Researcher: The target is a putative PAS/PAC sensor protein from Geovibrionaceae, and the site is a largely helical surface rich in charged residues.

The target sequence is: MTDFFKQMIEKTSDGIMYVSVDGTIQYWNRGCELIFGISAKQAIGENLDIIIPERHRERHWTGFNKTARTGESAYADKMLSVPALSASGEKLVIEFSMQMIEEGGEVVGFSSIVRNITEKRGK

The starting antibody Fv is: VH: EVQLVQSGAEVKKPGASVKVSCKASGYTFTKYYMHWVRQAPGQGLEWIGYIIPRSGDTTYRRKFQGRVTMTADTSTSTVYMELSSLRSEDTAVYYCARSSDDVIGFAYWGQGTLVTVSS VL: DVQVTQSPSSLSASVGDRVTITCRSSQSLLDENGKDGLSWYLHKPGKAPQLLIYEGSNRASGVPDRFSGSGSGTDFTLTISSLQPEDFATYYCQQEWDSPYTFGQGTKVEIK

In silico complex, binder last:
């Protein structure tokens, strides 16, 4: 990847992440560090639960597992707003889109683009 | 094919403990929560709690906090629920249950384990 | 804790009747994505519960078309459009919006 593309990904205020099919965080850009207050060193290798409020986790994983198994998403081409957590436990509202990443016709993980919209939603 | 197979019926005295097992097969054990639900004679269904097999994290209904312990053994794909300080009111059929493949809603249930607590 | 209350506690009906059972939640079960955290189950003595409806209105796999769920937010209804002999059972709603994932007290359906 050229230095230009690396800088675009790492300098955007939007969060960009990649999560494997088992839910493990494998990429976490500077935007994610700013939004969630969790460094890449802290996040990579962790389960995505670290940013999902407890009451939402089971529903999230049910949808995630369905998409990984079928290769189909009910939310393809949509931006979704969901609650999330920062490192300090502050409640956030994020808007995100999700893309399946495939190798040889099989889903191997998911990338996401994330925005913090907490201020737009108010309290 | 998803299957949840529970251990057999138990008869216990008040004050004892019971440990019920639930062996899962036909799916990736660590991808789904395992819930426990019971039904006492003449009563409705009562949710007890869940365990997250990947991490061992648990959440219990407040009335069971301090008396129930759930554990998971990922090497055998088995969840255990132990209930201590048994009372006659704990006489019930105990079920393990898992969400559907795609959404919340308990689509898969163990066959049930009758626990009888008698003096 | 979120509570759900069913009505009626029991009913008697004939084969072929339309039956409705209601479930009322102490708070809205509607999530941020427009999905309701409410399921319906059928339970017969000696058998495990059977999921009928999830997310308020979606029929689970293998459940006959005569079962339908409706409502949203706080008020939900399970409808059996034409009662069959095998539908004699106790029916439960359950909220899955937040732990503890409480069940309604049940509705026993008896066939005349």
């Amino acid at each position: 990847m050229t230095d230009f593309f690396k800088q675009m990904i790492e300098k955007t205020s939007d969060g960009i992440m990649y999560v494997s099919v088992d839910g493990t965080i494998q990429y976490w850009n500077r935007g994610c560090e700013l939004i969630f207050g969790i460094s890449a060193k802290q996040a990579i290798g962790e389960n995505l639960d670290i940013i999902i409020p407890e009451r939402h986790r089971e529903r999230h994983w049910t949808g995630f597992n369905k998409t990984a198994r079928t290769g189909e998403s009910a939310y393809a081409d949509k931006m979704l707003s969901v609650p999330a957590l920062s490192a300090s436990g502050e409640k956030l509202v994020i808007e995100f889109s999700m893309q399946m990443i495939e190798e040889g016709g099989e889903v191997v993980g998911f990338s996401s683009i994330v925005r913090n919209i907490t201020e737009k939603r108010g309290k | 094919e998803v299957q949840l197979v529970q251990s057999g019926a138990e008869v216990k005295k008040p004050g004892a403990s019971v440990k019920v097992s639930c062996k899962a097969s036909g799916y990736t054990f660590t991808k789904y929560y395992m819930h426990w639900v019971r039904q006492a004679p003449g009563q409705g269904l009562e949710w007890i709690g869940y365990i997250i097999p990947r991490s061992g994290d648990t959440t219990y209904r407040r009335k069971f906090q301090g008396r129930v312990t759930m554990t998971a053994d990922t090497s055998t794909s088995t969840v255990y629920m132990e209930l201590s300080s048994l009372r006659s009111e704990d006489t019930a059929v105990y079920y393990c249950a898992r969400s559907s493949d795609d959404v919340i809603g308990f689509a898969y249930w163990g066959q049930g384990t009758l626990v009888t607590v008698s003096s | 804790d979120v509570q759900v209350t069913q009505s009626p506690s029991s009913l008697s009906a004939s084969v072929g009747d339309r039956v409705t059972i209601t479930c009322r939640s102490s708070q809205s079960l509607l999530d941020e994505n427009g999905k309701d955290g409410l399921s319906w189950y059928l339970h017969k003595p000696g058998k495990a519960p059977q999921l009928l409806i999830y997310e308020g209105s979606n029929r689970a796999s293998g459940v006959p078309d005569r079962f339908s769920g409706s409502g949203s937010g706080t008020d939900f209804t399970l409808t059996i459009s034409s009662l069959q002999p095998e539908d004699f059972a106790t029916y439960y709603c359950q909220q899955e919006w937040d732990s503890p994932y409480t069940f309604g007290q049940g509705t026993k359906v008896e066939i005349k």

Modeller: Numbering runs sequentially along each chain. However plausible they seem, all the structures and binding effects here are computed, not measured.

Researcher: What does heavy Y50F do in CDR-H2?

Modeller: Predicted affinity decreases. Heavy Tyr50 hydrogen-bonds to target Glu54, and phenylalanine lacks the necessary hydroxyl. That may be the cost, though the design has no reliable modelled pose.

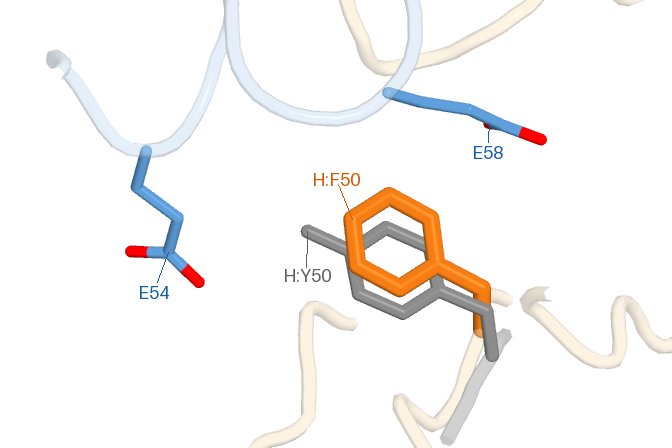
Heavy Y50F near target Glu54 and Glu58, with the old side chain gray, the new one orange and target residues blue. Dashes in these pictures mark polar contacts in a single prediction; some don't hold up in repeat predictions, and the text doesn't count them.

Researcher: And heavy I104D, in CDR-H3?

Modeller: The calculation strongly disfavors it. Heavy Ile104 rests against target Glu58 and Arg59. Aspartate's placement is uncertain, but it probably sacrifices packing and brings a like charge toward that glutamate.

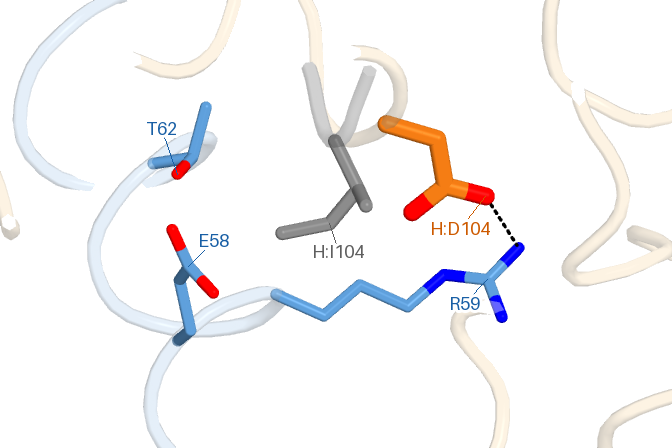
Heavy I104D with target Glu58, Arg59 and Thr62.

Researcher: How does light D98Y fare in CDR-L3?

Modeller: It is much less likely to bind, by the model. Light Asp98 lies against target Arg55, where a bulky neutral ring may fit less well than a small acid. No dependable pose emerges.

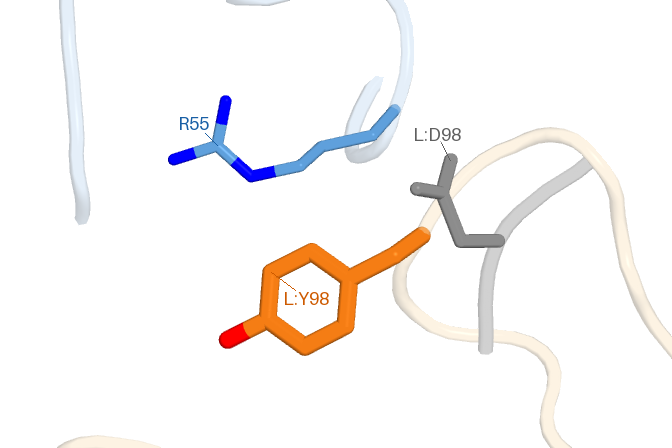
Light D98Y beside target Arg55.

Researcher: What about heavy V103S in CDR-H3?

Modeller: Predicted affinity increases greatly, and this becomes the parent sequence. Both residues only graze target Thr62. Elsewhere, heavy Asp102 trades its packing on target Lys66 and salt bridge to target Arg69 for a salt bridge to that lysine. New hydrogen bonds join heavy Lys31 to the target's Val21 backbone and light Glu32 to target His56. A small polar residue may let the loop settle differently.

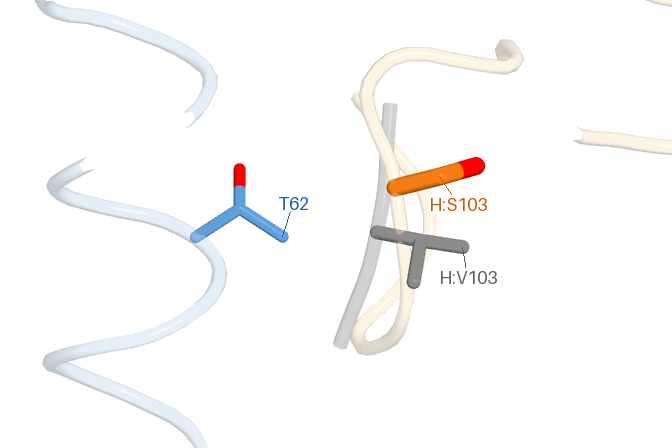
Heavy V103S beside target Thr62.

Researcher: On that parent sequence, what does heavy Y50I do?

Modeller: It is predicted to be strongly deleterious. Heavy Tyr50 now only brushes target Glu54, while isoleucine brushes target Glu58, and both newly gained hydrogen bonds disappear. With phenylalanine also disfavored, tyrosine's reach and hydroxyl may matter despite the faint contact.

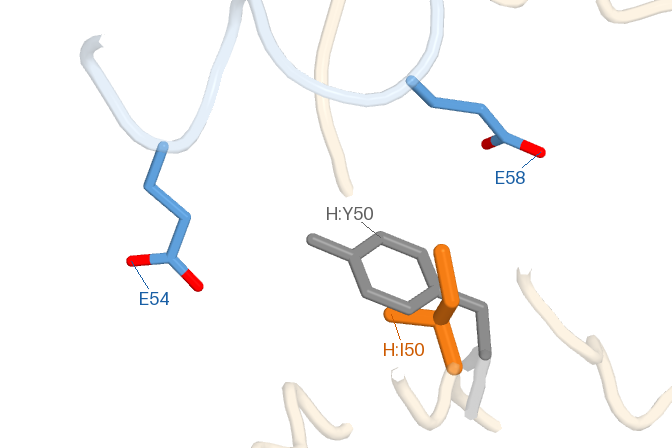
Heavy Y50I with target Glu54 and Glu58.

Researcher: And light W97E, in CDR-L3?

Modeller: Predicted affinity decreases sharply. Light Trp97 packs against target Arg55 and hydrogen-bonds to it through its own backbone. Glutamate instead forms a salt bridge with target Arg59, which apparently cannot replace the ring's broad surface.

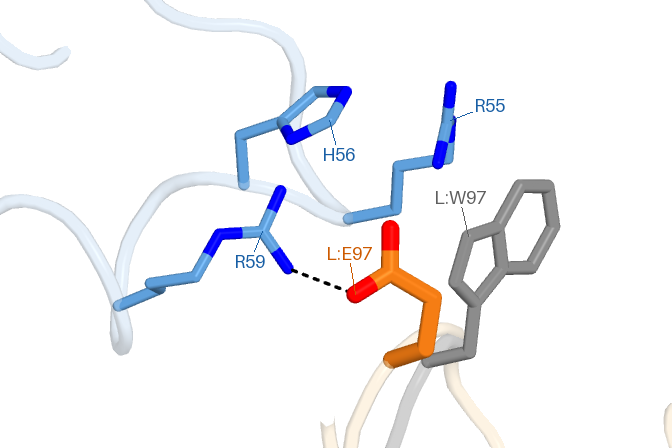
Light W97E with target Arg55, His56 and Arg59.

Researcher: What follows from light G37L in CDR-L1?

Modeller: It is predicted to be about neutral and is not kept. Leucine reaches target Arg59 where glycine has no lasting contact, but heavy Asp101 loses its packing on target Arg69 and salt bridges rearrange. Gains and losses may cancel.

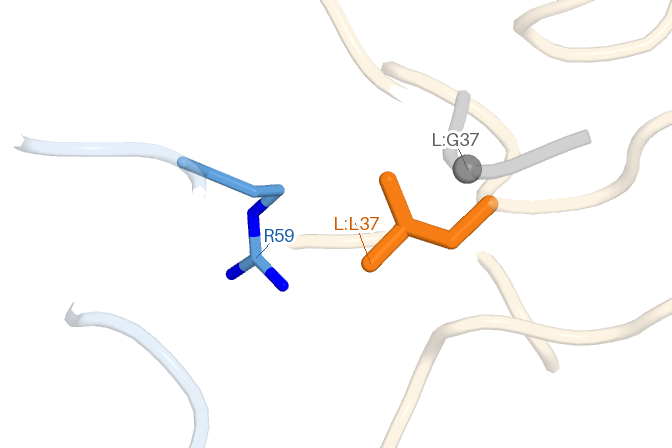
Light G37L beside target Arg59.

Researcher: How about heavy D101E in CDR-H3?

Modeller: The calculation disfavors it. Either acid packs against target Arg69, but heavy Lys31 and light Trp97 lose hydrogen bonds to target Val21 and Arg55, respectively. The extra length may shift the fit.

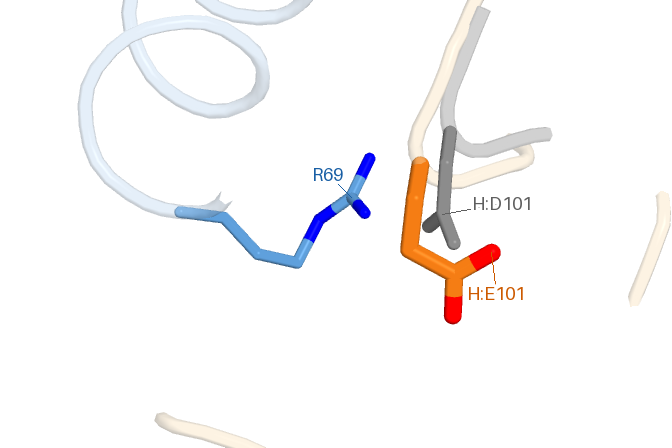
Heavy D101E beside target Arg69.

Researcher: What if heavy R54Y in CDR-H2 accompanies heavy S100G in CDR-H3?

Modeller: That design is less likely to bind, by the model. Tyrosine preserves heavy Arg54's packing against target Asn47 but loses its salt bridge to target Asp49. Heavy position 100 skims target Thr62 either way. Lost charge or a looser loop could be responsible, and the pair does not separate them.

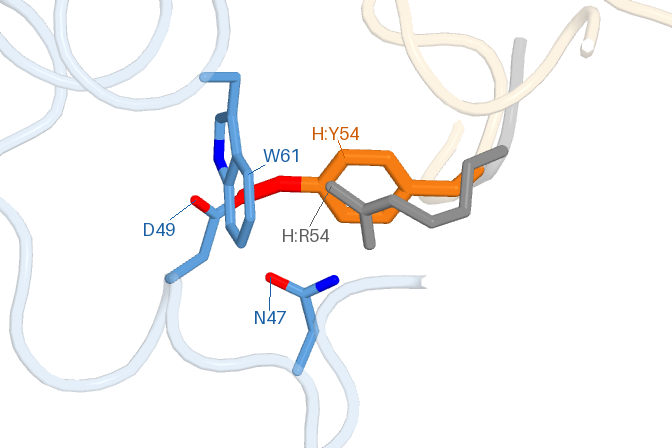
Heavy R54Y with target Asn47, Asp49 and Trp61.

Researcher: And heavy T59V in CDR-H2 with heavy I104F?

Modeller: Together they are predicted to be deleterious. Valine touches target Glu54 but cannot make threonine's hydrogen bond to it. Phenylalanine keeps isoleucine's contact with target Glu58 while losing target Arg59. Either loss might contribute.

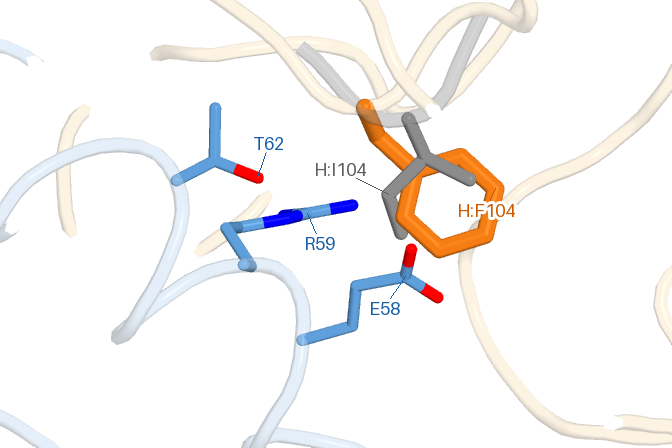
Heavy I104F with target Glu58, Arg59 and Thr62.

Researcher: What about heavy Y33R in CDR-H1 with heavy R54Q?

Modeller: Predicted affinity decreases steeply. In the parent sequence, heavy Tyr33 packs against target Glu58 and heavy Arg54 pairs with target Asp49. Removing both the ring and that charge plausibly hurts, but the modelled complex is too uncertain to show how.

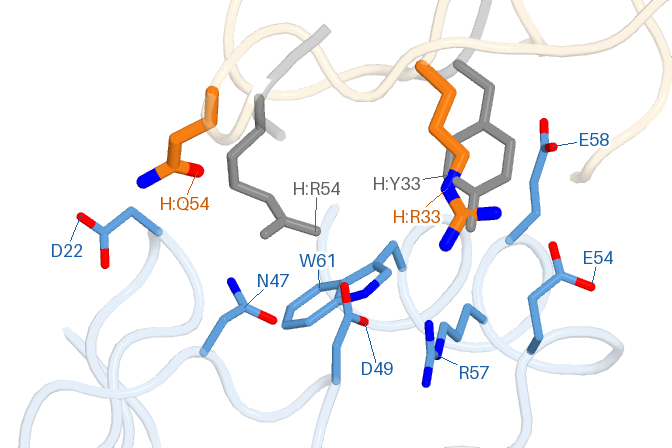
Heavy Y33R and R54Q with target residues including Asn47, Asp49 and Glu58.

Researcher: And heavy Y33R with heavy T59R?

Modeller: This pair is also strongly disfavored by the calculation, with no trustworthy pose. It replaces the ring against target Glu58 and the hydroxyl bonded to target Glu54. Arginines might seem to suit those acids, but may be too long for the space.

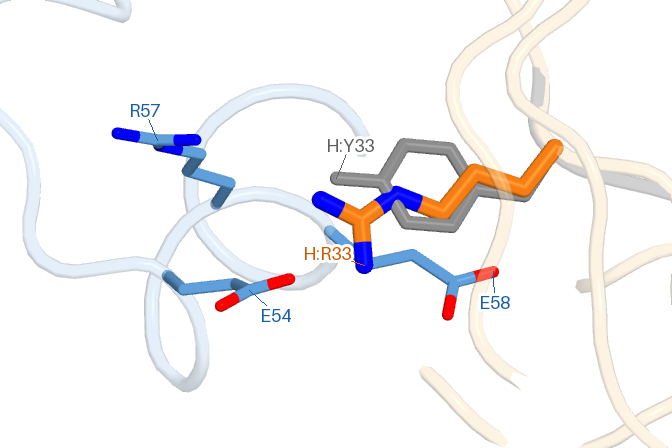
Heavy Y33R, laid onto the parent sequence's pose, with target Glu54, Arg57 and Glu58.

Researcher: What does light D98Q do?

Modeller: Predicted affinity decreases. Glutamine still lies against target Arg55, which gains a salt bridge with light Asp1, but heavy Lys31 loses its contacts with target Val21 and Asn65. Aspartate's charge may help orient the antibody.

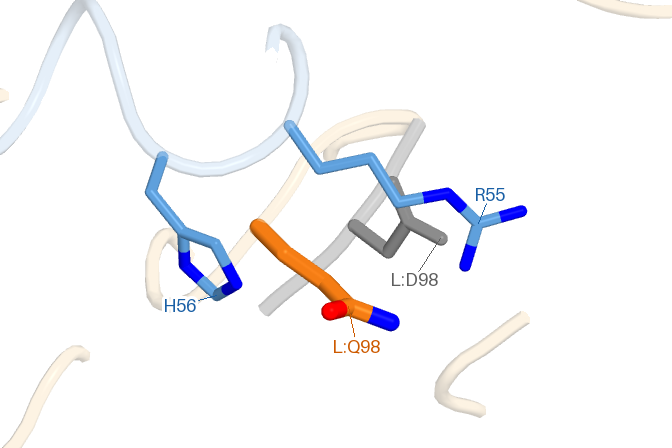
Light D98Q with target Arg55 and His56.

Researcher: How does light E32K fare in CDR-L1?

Modeller: By the model, it is far less likely to bind. Light Glu32 hydrogen-bonds to target His56 and rests on target Pro83. The design cannot be placed with confidence, but lysine is probably repelled by nearby target Arg55.

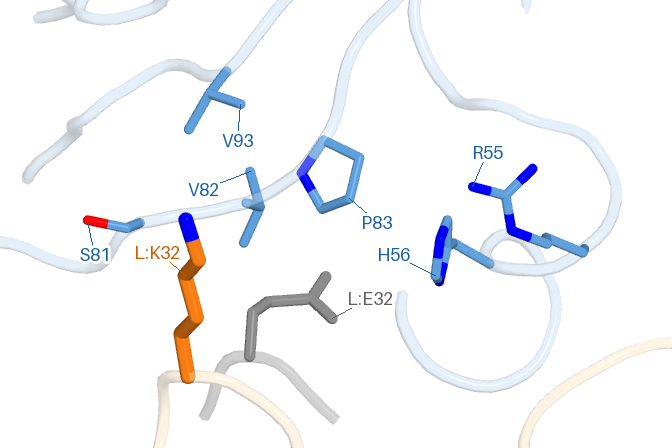
Light E32K with target residues including Arg55, His56 and Pro83.

Researcher: What about light N33L with light D36N, in the same loop?

Modeller: The calculation favors the pair, and both enter the parent sequence. Light Asn33 has no stable target contact, whereas leucine lightly touches target Tyr75, Leu80, Ser81 and Val82. Light position 36 has no steady contact either way. Light Glu32 exchanges its bond to target His56 for a salt bridge with target Arg55, which loses its hydrogen bond to light Trp97. The mostly hydrophobic patch may suit leucine, but neither substitution can be credited alone.

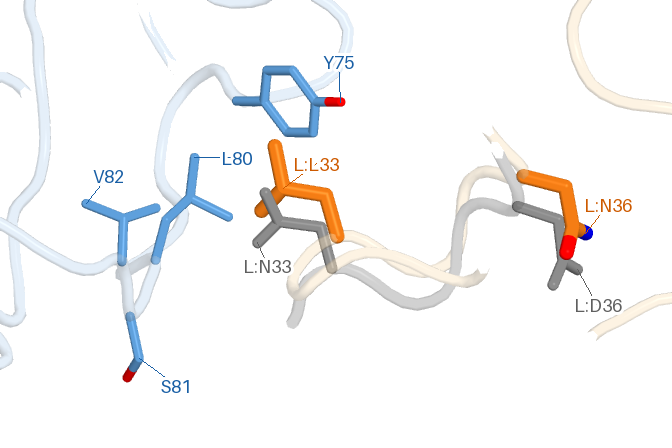
Light N33L and D36N with target Tyr75, Leu80, Ser81 and Val82.

Researcher: And light D98T on this parent sequence?

Modeller: It is predicted to be highly deleterious. Threonine hydrogen-bonds to the backbone of target Arg55 in place of aspartate's packing, while heavy Lys31 leaves target Asn65 and heavy His35 loses packing against target Glu58. Tyrosine, glutamine and threonine all remove the negative charge, suggesting that it matters here.

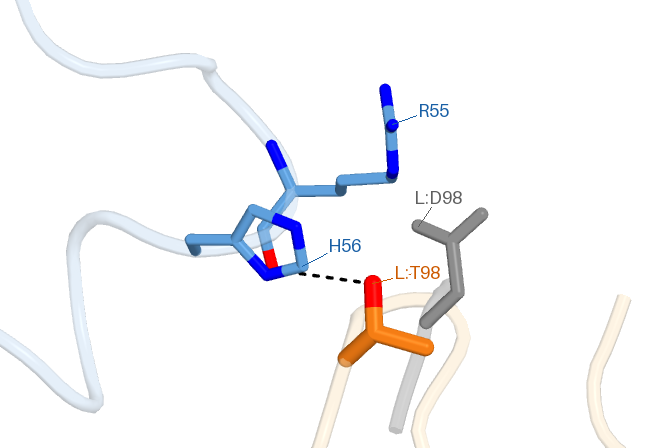
Light D98T with target Arg55 and His56.

Researcher: What does heavy I52V do in CDR-H2?

Modeller: Predicted affinity increases, and the substitution is kept. Neither residue steadily touches the target, although the backbone of heavy Asp101 gains a hydrogen bond to target Arg69. The local contacts do not explain the benefit.

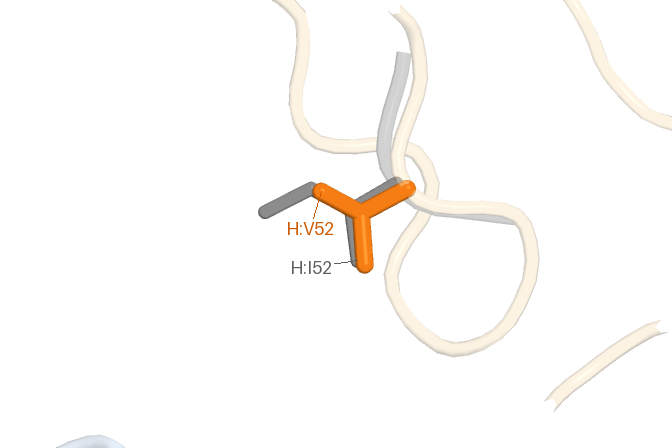
Heavy I52V, with no target residue close enough to draw.

Researcher: Which design comes out best overall?

Modeller: The one carrying heavy I52V and V103S with light N33L and D36N. The calculation strongly favors it over the start, and its interface is predicted with confidence.

Its sequence is: VH: EVQLVQSGAEVKKPGASVKVSCKASGYTFTKYYMHWVRQAPGQGLEWIGYIVPRSGDTTYRRKFQGRVTMTADTSTSTVYMELSSLRSEDTAVYYCARSSDDSIGFAYWGQGTLVTVSS VL: DVQVTQSPSSLSASVGDRVTITCRSSQSLLDELGKNGLSWYLHKPGKAPQLLIYEGSNRASGVPDRFSGSGSGTDFTLTISSLQPEDFATYYCQQEWDSPYTFGQGTKVEIK

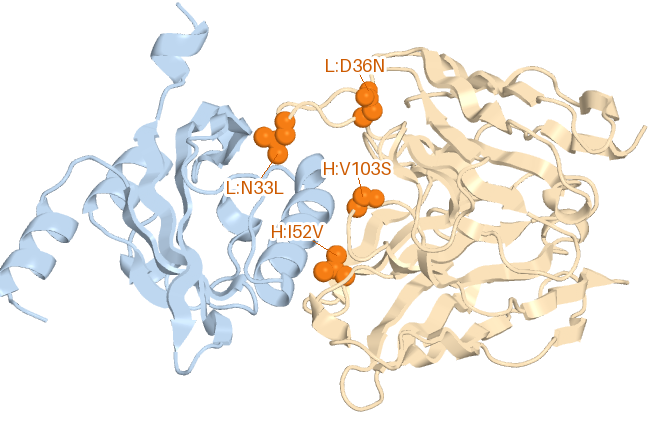
The whole final complex, with the target pale blue, the binder pale orange and side chains that differ from the start as orange spheres.

Researcher: What does this target want from a binder?

Modeller: The predictions favor complementary charges combined with close packing. Acids face the target's basic residues: light Asp31 at Arg59, light Glu32 and Asp98 at Arg55, heavy Asp101 at Arg69 and heavy Asp102 at Lys66. The target's acids meet a positive charge or hydrogen-bond donors: heavy Arg54 at Asp49, heavy Thr59 at Glu54 and heavy His35 at Glu58. Aromatic heavy Tyr33 and light Trp97, with aliphatic heavy Ile104, pack against these charged side chains, while heavy Lys31 holds target Asn65.

Around that core, the predictions favor keeping heavy Tyr50, using the smaller serine and valine at heavy positions 103 and 52, and taking light Leu33 and Asn36 together. They disfavor neutralizing light Asp98, reversing light Glu32's charge, lengthening heavy Asp101, and replacing the packing residues with charged ones, even where an opposite charge lies nearby.